Mutating a minibinder against corrinoid adenosyltransferase

Our target is corrinoid adenosyltransferase from a Flavobacteriaceae bacterium: MSKKVYTRKGDDGSTFLLDGQRVSKDHIRIEILGDLDELNSWLGFINSDGLGSLHTTFIIHLQKALFNMGASIACTNSQKADEFLKNWHALPEEMENEMDRLSESLNELQWFILPTGNTTISGIHVSRAICRRTERKIAQFAKEDNINPVIQVIINRLSDYLFVLARHIHFKMGVPETPWNSQ

Our starting minibinder is: MSLMKRLRRLKFYFTREEAEAELERIIEEEGAEEVLRGLKQLAIMRDRIGALKVEEVTPEEVKRVWRIVNYGE

Computed backbone of the complex, before any changes:
């Protein structure tokens, strides 16, 4: 019986770089799942610190989406992977609508603002930073793997939503924003 | 659809070439200054420091800022 010829097409993780080191596709997948778990935990944390009842419900909705995104990314069967996301295609629009609503009371920014204010505001910005780190890894992963495109839209919108949420909490609590300019 | 929603959707709902063509249409409809104002808000939200340095408001400069905001280019 002839030996099976091993082929590593599309599975050679050498096209993935993390912290300047070559890593496998399976490694980057594990890192993404860890990032999503960390992000989800921070969303739970900021919910505990008094976002208000309306935001609490929407944050839990986002946490459920993060679980389903993780399940989809972990799944090797593309049809089953897409099934985890079937009820989440509207989420980017939901976040866009929430951002529009929250922004109605906010002035246009002229400068960058520091990610500070109070514990809740700072936690939202920590969540936002983790979200952006997760997005970078997902984008790299998506170049080599056929994932549902809505995953990239969701993670991209989520960081924008968290920024607007932080600004809304500044406004709601009367905590002044701290501008940063390079002068 | 609001300007900000249109600008956010360009990256993911169009190919790169289609997105730049659609951006040109948005510039024609809203004006380069209004589009740039929206992109600067996104740049701030996304920590794209280079996108705030604009000396001249032209369609070409708006496209440059859009690329920085969405691709870090």
């Amino acid at each position: 019986m002839s030996k099976k010829v091993y082929t590593r097409k599309g599975d050679d993780g050498s096209t993935f770089l993390l912290d300047g080191q070559r890593v496998s596709k399976d490694h980057i997948r594990i890192e993404i799942l860890g990032d999503l778990d960390e992000l989800n935990s921070w969303l739970g944390f900021i919910n505990s610190d008094g976002l208000g009842s309306l935001h609490t419900t929407f944050i839990i909705h986002l946490q459920k989406a993060l679980f389903n995104m993780g399940a989809s990314i972990a799944c090797t069967n593309s049809q089953k992977a897409d099934e985890f996301l079937k009820n989440w295609h509207a989420l980017p629009e939901e976040m866009e609508n929430e951002m529009d609503r929250l922004s109605e009371s906010l002035n246009e920014l002229q400068w960058f603002i520091l990610p500070t204010g109070n514990t809740t505001i700072s936690g939202i910005h920590v969540s936002r930073a983790i979200c952006r780190r997760t997005e970078r890894k997902i984008a790299q992963f998506a170049k080599e793997d056929n994932i549902n495109p809505v995953i990239q839209v969701i993670i991209n919108r989520l960081s924008d939503y968290l920024f607007v949420l932080a600004r809304h909490i500044h406004f709601k609590m009367g905590v002044p924003e701290t501008p940063w300019n390079s002068q | 659809m609001s300007l900000m929603k249109r600008l956010r959707r360009l990256k993911f709902y169009f190919t790169r070439e289609e997105a730049e063509a659609e951006l040109e249409r948005i510039i024609e409809e809203e004006g380069a200054e209004e589009v740039l104002r929206g992109l600067k808000q996104l740049a701030i939200m996304r920590d794209r420091i280079g996108a705030l340095k604009v000396e001249e408001v032209t369609p070409e400069e708006v496209k440059r800022v859009w690329r920085i905001v969405n691709y870090g280019e």

All the structures and binding outcomes here are computed predictions, and none has been measured.

Consider R46Q with L52G. In the starting design, our first parent, Arg46 forms a salt bridge with target Asp160 and a backbone hydrogen bond to target Arg132, while Leu52 rests on target Phe112. Relative to the parent, predicted affinity is lowered. Gln46 keeps the backbone bond but offers Asp160 only a hydrogen bond, and Gly52 lets go of Phe112. Either loss could matter, and the parent stays.

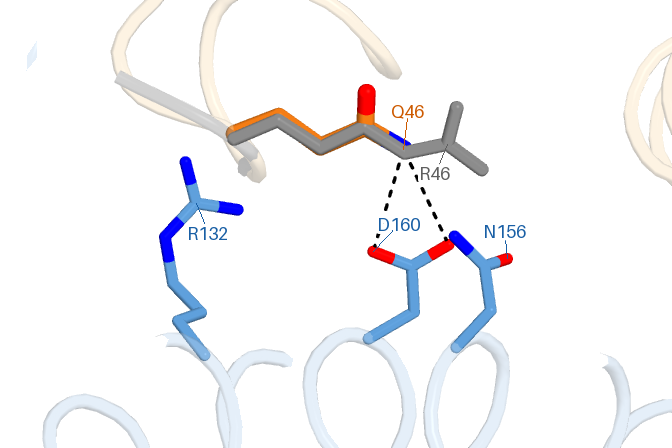
R46Q is shown with the old side chain in gray, the new one in orange, and target Arg132, Asn156 and Asp160 in blue. Throughout, dashed lines are the polar contacts of just the one model drawn; the discussion ignores those that don't recur across predictions.

Next come R9L, D47F and L52P. Binder Arg9 grazes target Glu96 and Arg157, Asp47 pairs with target Arg128, and Leu52 meets target Phe112. If I had to sum up the prediction in a word, it'd be worse. Phe47 lies against target Arg128 and Phe163, but that apparently cannot make up for the missing salt bridge and Pro52's loss of contact.

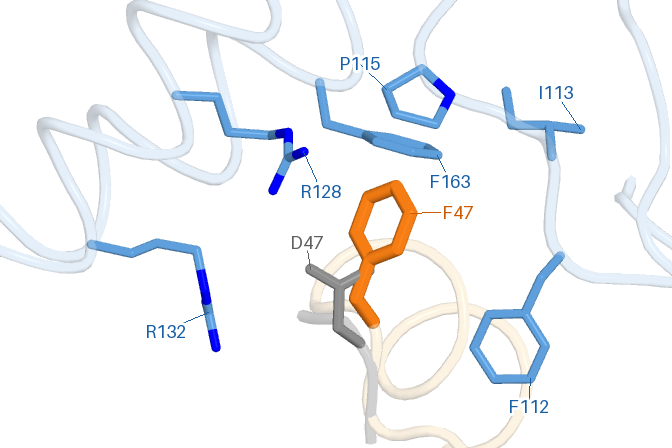
D47F is shown among target Phe112, Arg128, Arg132 and Phe163.

Now take L42T and R46Y, in the binder's third helix. Both old residues meet target Asp160, Leu42 faintly and Arg46 through its salt bridge. This pair likely makes a far looser binder. Neither new side chain holds a steady contact. Both variants lacking Arg46 have fallen behind, which suggests that Asp160 favors a positive partner, though neither tests that alone.

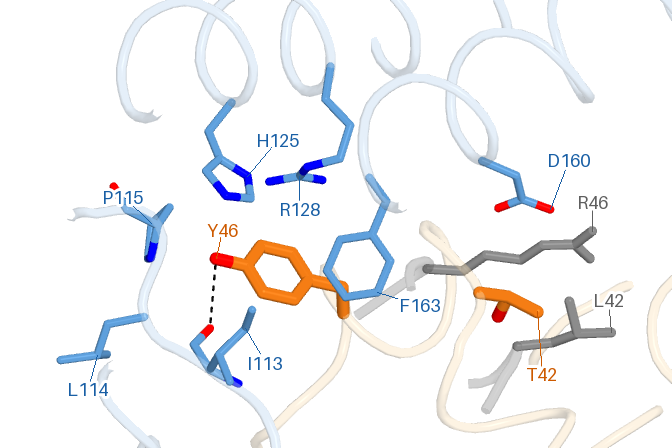
R46Y and L42T are shown near target Arg128, Asp160 and Phe163.

K5L and R48E replace two positive charges. Binder Lys5 pairs with target Glu93 and leans on Glu96, while binder Arg48 sits near the similarly charged target Arg132. The variant is predicted to lose affinity. Leu5 still touches Glu96 but cannot form a salt bridge, and Glu48 hardly reaches Arg132, so the charge reversal seems to buy little.

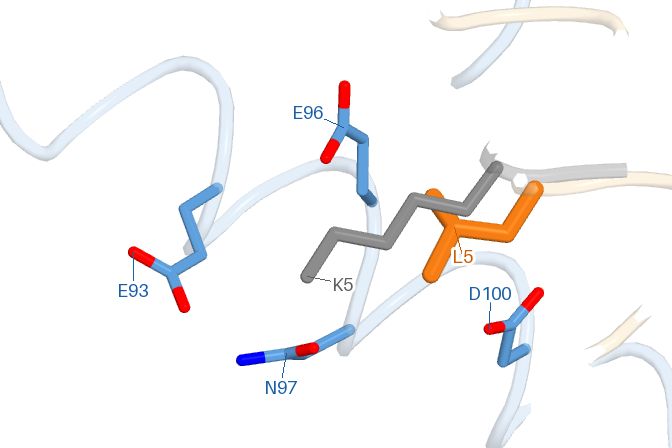
K5L is shown with target Glu93, Glu96, Asn97 and Asp100.

We turn to R8T, F12V and A43L. From the binder's first helix, Arg8 contacts target Met99 and Arg157 and pairs with Asp160, while Phe12 covers target Gln152, Val153 and Asn156. Binder Ala43 brushes target Phe112. The computed call on binding is strongly unfavorable. Thr8 reaches only Arg157, Val12 loses Gln152, and Leu43 adds nothing. The shorter side chains probably leave this helix poorly seated.

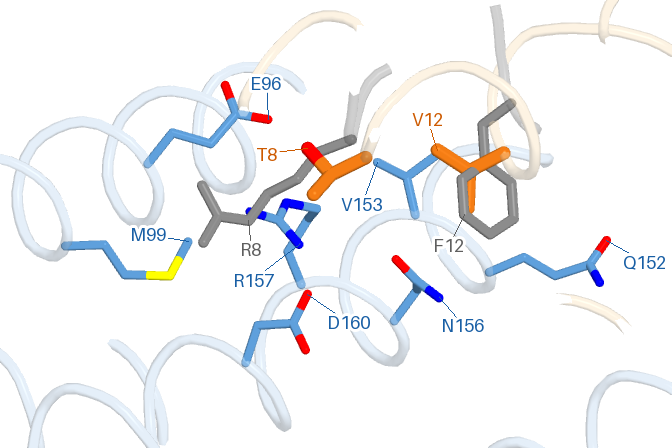
R8T and F12V are shown facing target Met99, Gln152, Val153, Asn156 and Arg157.

The next variant combines F12R, Q41E and A43K. We have just met binder Phe12 and Ala43; Gln41 lies against target Glu108 and hydrogen-bonds to the backbone of target Leu109. If these mutations go ahead, the parent is expected to be much the better binder. The variant adopts a different pose, with Arg12 skimming target Leu109 and Phe163, and Glu41 and Lys43 out of steady contact. Perhaps the original site cannot accommodate the added charges.

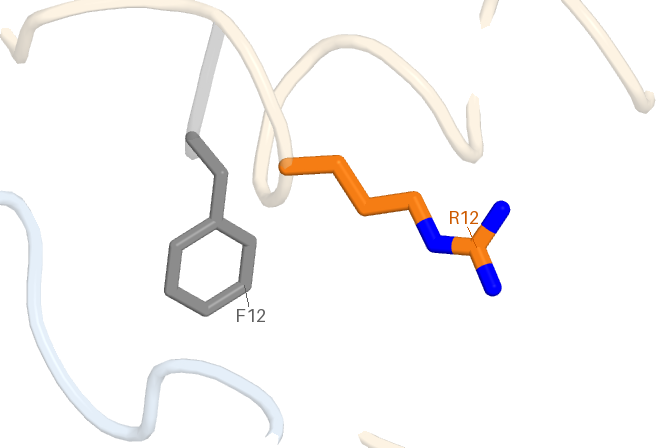
F12R is shown with the old binder laid onto the variant's pose.

Consider R8Y with I49P. Binder Arg8 touches target Met99, Arg157 and Asp160, and Ile49, in a binder loop, touches target Phe112 and Trp180. Predicted affinity is raised, and this variant becomes the parent. Tyr8 gives up the Asp160 salt bridge but nestles against target Glu96, Met99 and Arg157, keeping a backbone hydrogen bond to Arg157. Pro49 retains only Phe112. A neutral ring may suit the space beside Arg157 better than another arginine, and proline may stiffen the loop, but we cannot divide the credit.

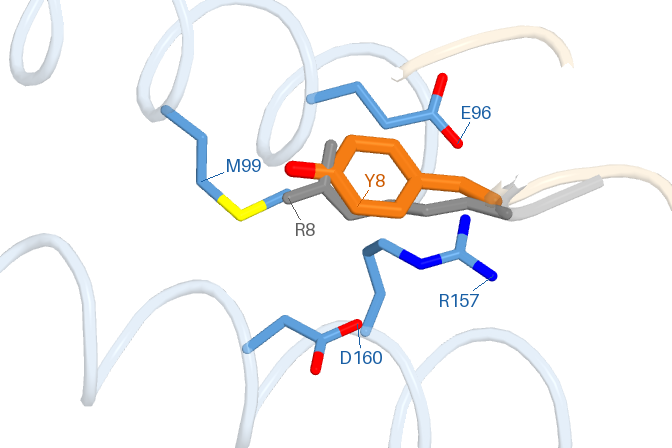
R8Y is shown among target Glu96, Met99, Arg157 and Asp160.

On this parent come K40Y and P49F. Binder Lys40 has no lasting target contact, and Pro49 sits on target Phe112. In a word, the prediction is worse, and by a wide margin. Tyr40 finds no partner, while Phe49 reaches both Phe112 and target Trp180. Binder Tyr8 loses its backbone hydrogen bond, but the contacts do not readily explain so large a drop.

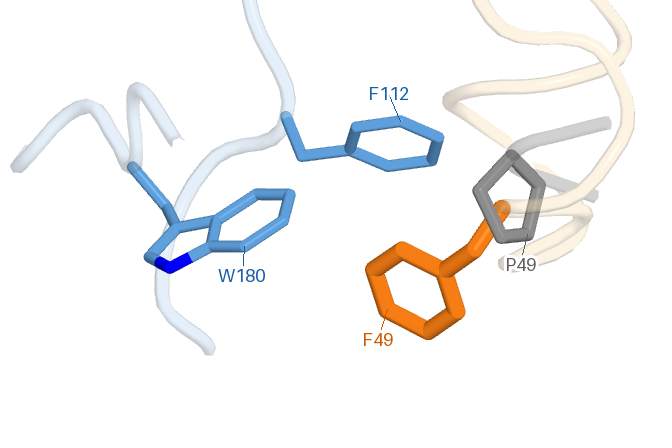
P49F is shown beside target Phe112 and Trp180.

Then we have K5E, R9H and R37K. Binder Lys5 now touches target Glu96 and hydrogen-bonds to Asn97, binder Arg9 pairs with Glu96, and binder Arg37 grazes target Glu108. These mutations likely make a far looser binder. No reliable pose emerges, so there are no new contacts to read. My inference is that this acidic stretch of the target disfavors a more negative first helix.

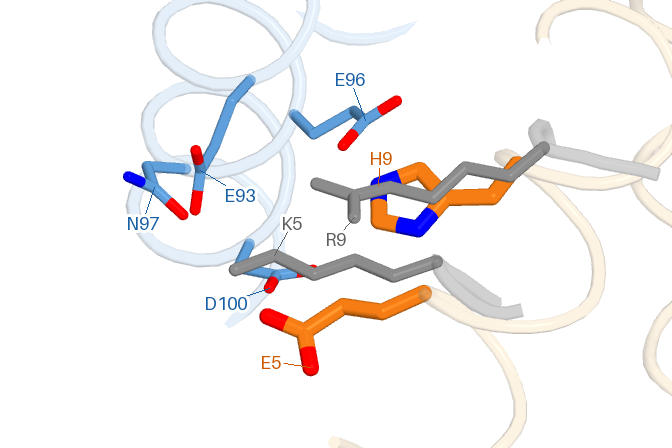
K5E and R9H are laid onto the parent's pose beside target Glu93, Glu96, Asn97 and Asp100.

K40Q and Q41Y change neighbors in the binder's third helix, where Lys40 is unengaged and Gln41 holds target Glu108 and Leu109. The variant roughly keeps its predicted affinity, and the parent stays. Gln40 remains free, while Tyr41 lies against target Leu109 and Phe163 and hydrogen-bonds to Arg167. It looks like an even trade of contacts.

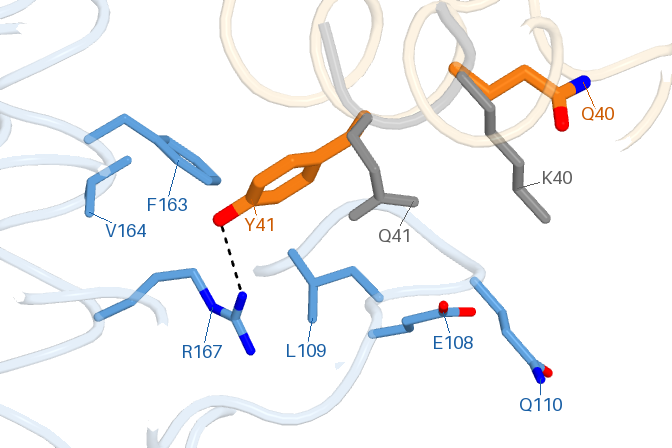
Q41Y and K40Q are shown with target Glu108, Leu109, Phe163 and Arg167.

Now take Y8E and A43L. Binder Tyr8 sits among target Glu96, Met99 and Arg157, and Ala43 just reaches target Phe112. Evaluated computationally for binding, the pair is strongly unfavorable. Leu43 still makes only glancing contact, and Glu8 puts a negative charge near target Glu96 and Asp160. Repulsion and the loss of the ring's packing are the likely causes.

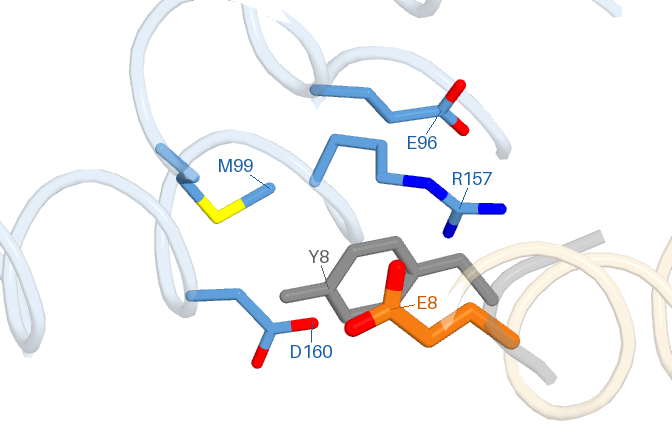
Y8E is shown among target Glu96, Met99, Arg157 and Asp160.

Next are M45W, D47R and L52F. Met45, in the binder's third helix, rests on target Asp160 and Phe163. In the following loop, Asp47 brushes target Phe112 and Leu52 presses against it. If these mutations go ahead, the parent is predicted to be outperformed, so all three carry forward. Trp45 extends its reach to target Met99 and Val164, and Phe52 contacts target Trp111 as well as Phe112. Arg47 lands near another positive charge, target Arg128, so I suspect the broader aromatic packing drives the gain, though no mutation is isolated.

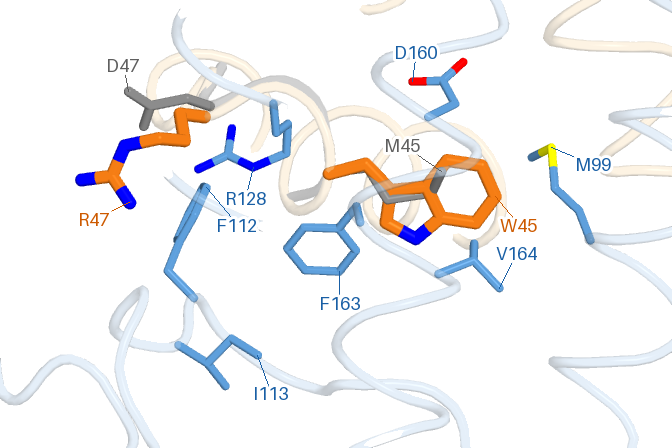
M45W and D47R are shown with target Met99, Arg128, Asp160, Phe163 and Val164.

Consider F12M with T15S. Binder Phe12 covers target Gln152, Val153 and Asn156, while Thr15, in a loop, has no steady partner. Modelled affinity is neither clearly raised nor lowered, and we keep the parent. Met12 covers the same patch and Ser15 stays free, suggesting that a long hydrophobic side chain can stand in for the ring.

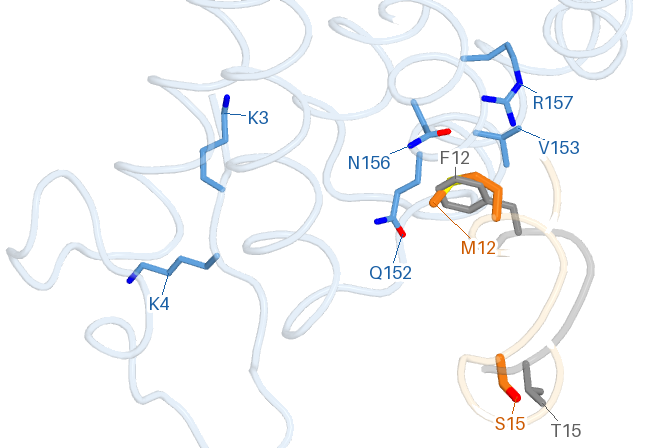
F12M and T15S are shown near target Gln152, Val153, Asn156 and Arg157.

R9E, F12V and R48Y come together. Binder Arg9 pairs with target Glu96, Phe12 occupies the patch around target Val153, and Arg48 lies near target Arg132. My summary of this prediction takes two words: far worse. The binder cannot be placed with confidence. Plausibly Glu9 repels Glu96 and Val12 is too short for its patch, while the role of Tyr48 is unclear.

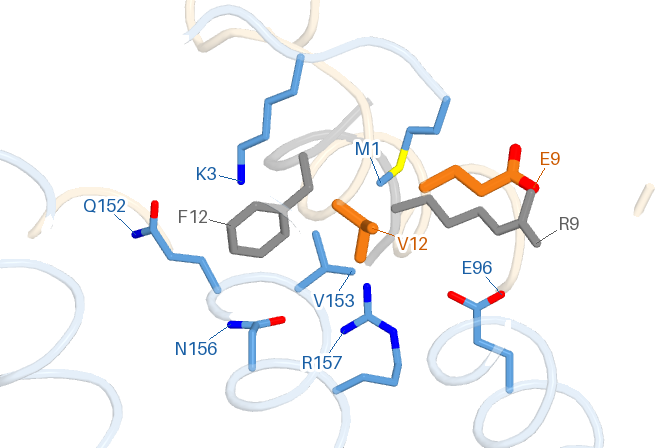
F12V and R9E are laid onto the parent's pose near target Glu96, Gln152, Val153 and Asn156.

We move to W45Q and F52L. Binder Trp45 spans target Met99, Asp160, Phe163 and Val164, and Phe52 meets target Trp111 and Phe112. The pair likely makes a looser binder. Gln45 holds only Phe163 and Leu52 only Phe112. Since binder Arg47 is still present, this supports the idea that one or both aromatic side chains contribute.

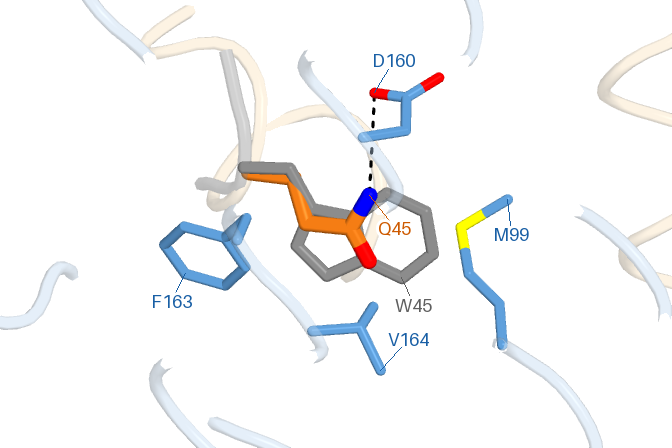
W45Q is shown against target Met99, Asp160, Phe163 and Val164.

F12R and Y13W return us to the binder's first helix, where Phe12 covers the patch around target Val153 and Tyr13 skims target Glu96. This variant loses predicted affinity. Yet Arg12 keeps the same partners, and Trp13 lies against target Pro92, Glu96 and Val153, hydrogen-bonding to Glu96. The contacts don't explain the loss, though partly burying a charge beside Val153 might.

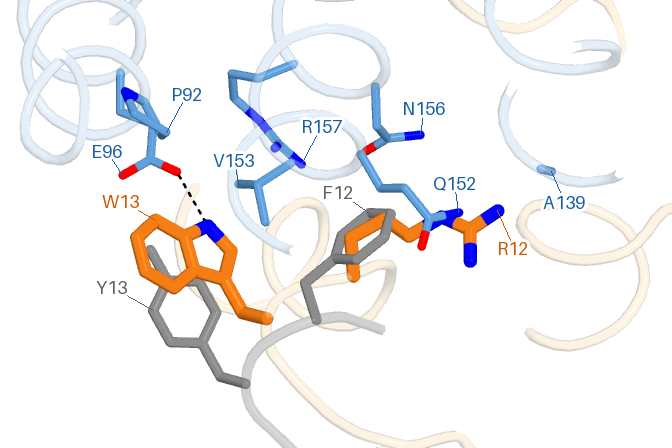
F12R and Y13W are shown with target Pro92, Glu96, Gln152, Val153 and Asn156.

Now take K5S, L42I and N70H. In this parent Lys5 pairs with target Asp100, while binder Leu42 and the fourth helix's Asn70 make no lasting contact. The computed call on binding is unfavorable. Ser5 hydrogen-bonds to target Glu96, Ile42 grazes target Asp160, and His70 stays free. Other contacts shift both ways, but the lost salt bridge is a plausible cost.

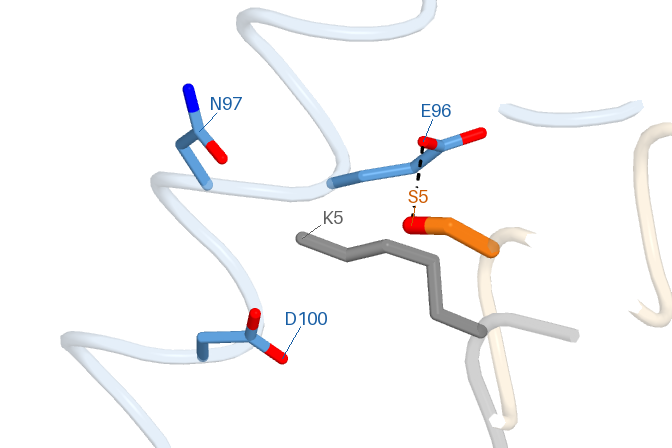
K5S is shown beside target Glu96, Asn97 and Asp100.

The best design overall carries R8Y, M45W, D47R, I49P and L52F. Its interface is confidently modelled, and it is predicted to bind far better than the start. Its sequence is: MSLMKRLYRLKFYFTREEAEAELERIIEEEGAEEVLRGLKQLAIWRRRPGAFKVEEVTPEEVKRVWRIVNYGE

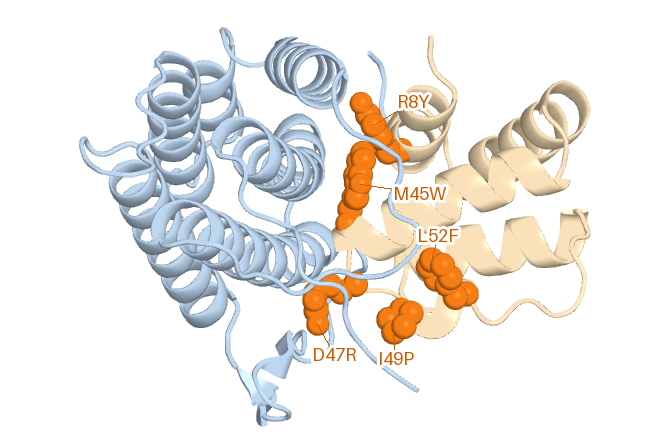
The whole final complex is shown with the target in pale blue, the binder in pale orange, and side chains that differ from the start as orange spheres.

So what does this target want? On the binder's first helix, the predictions favor tyrosine at position 8, against target Met99 and Arg157, and a sizeable hydrophobic residue at 12, phenylalanine or methionine, over target Val153. They also favor positive charges at binder positions 5 and 9, facing target Asp100 and Glu96.

On the third helix and its loop, they favor tryptophan at 45 across target Met99, Phe163 and Val164, arginine at 46 for target Asp160, and proline at 49 and phenylalanine at 52 around target Phe112. Binder position 41 appears to accept glutamine or tyrosine, and Ile44 is well packed but untested.

The predictions argue against acids at binder positions 5, 8 and 9, valine or arginine at 12, and smaller side chains at 45 and 52. Because every variant carries several mutations, these preferences remain inferences from combinations.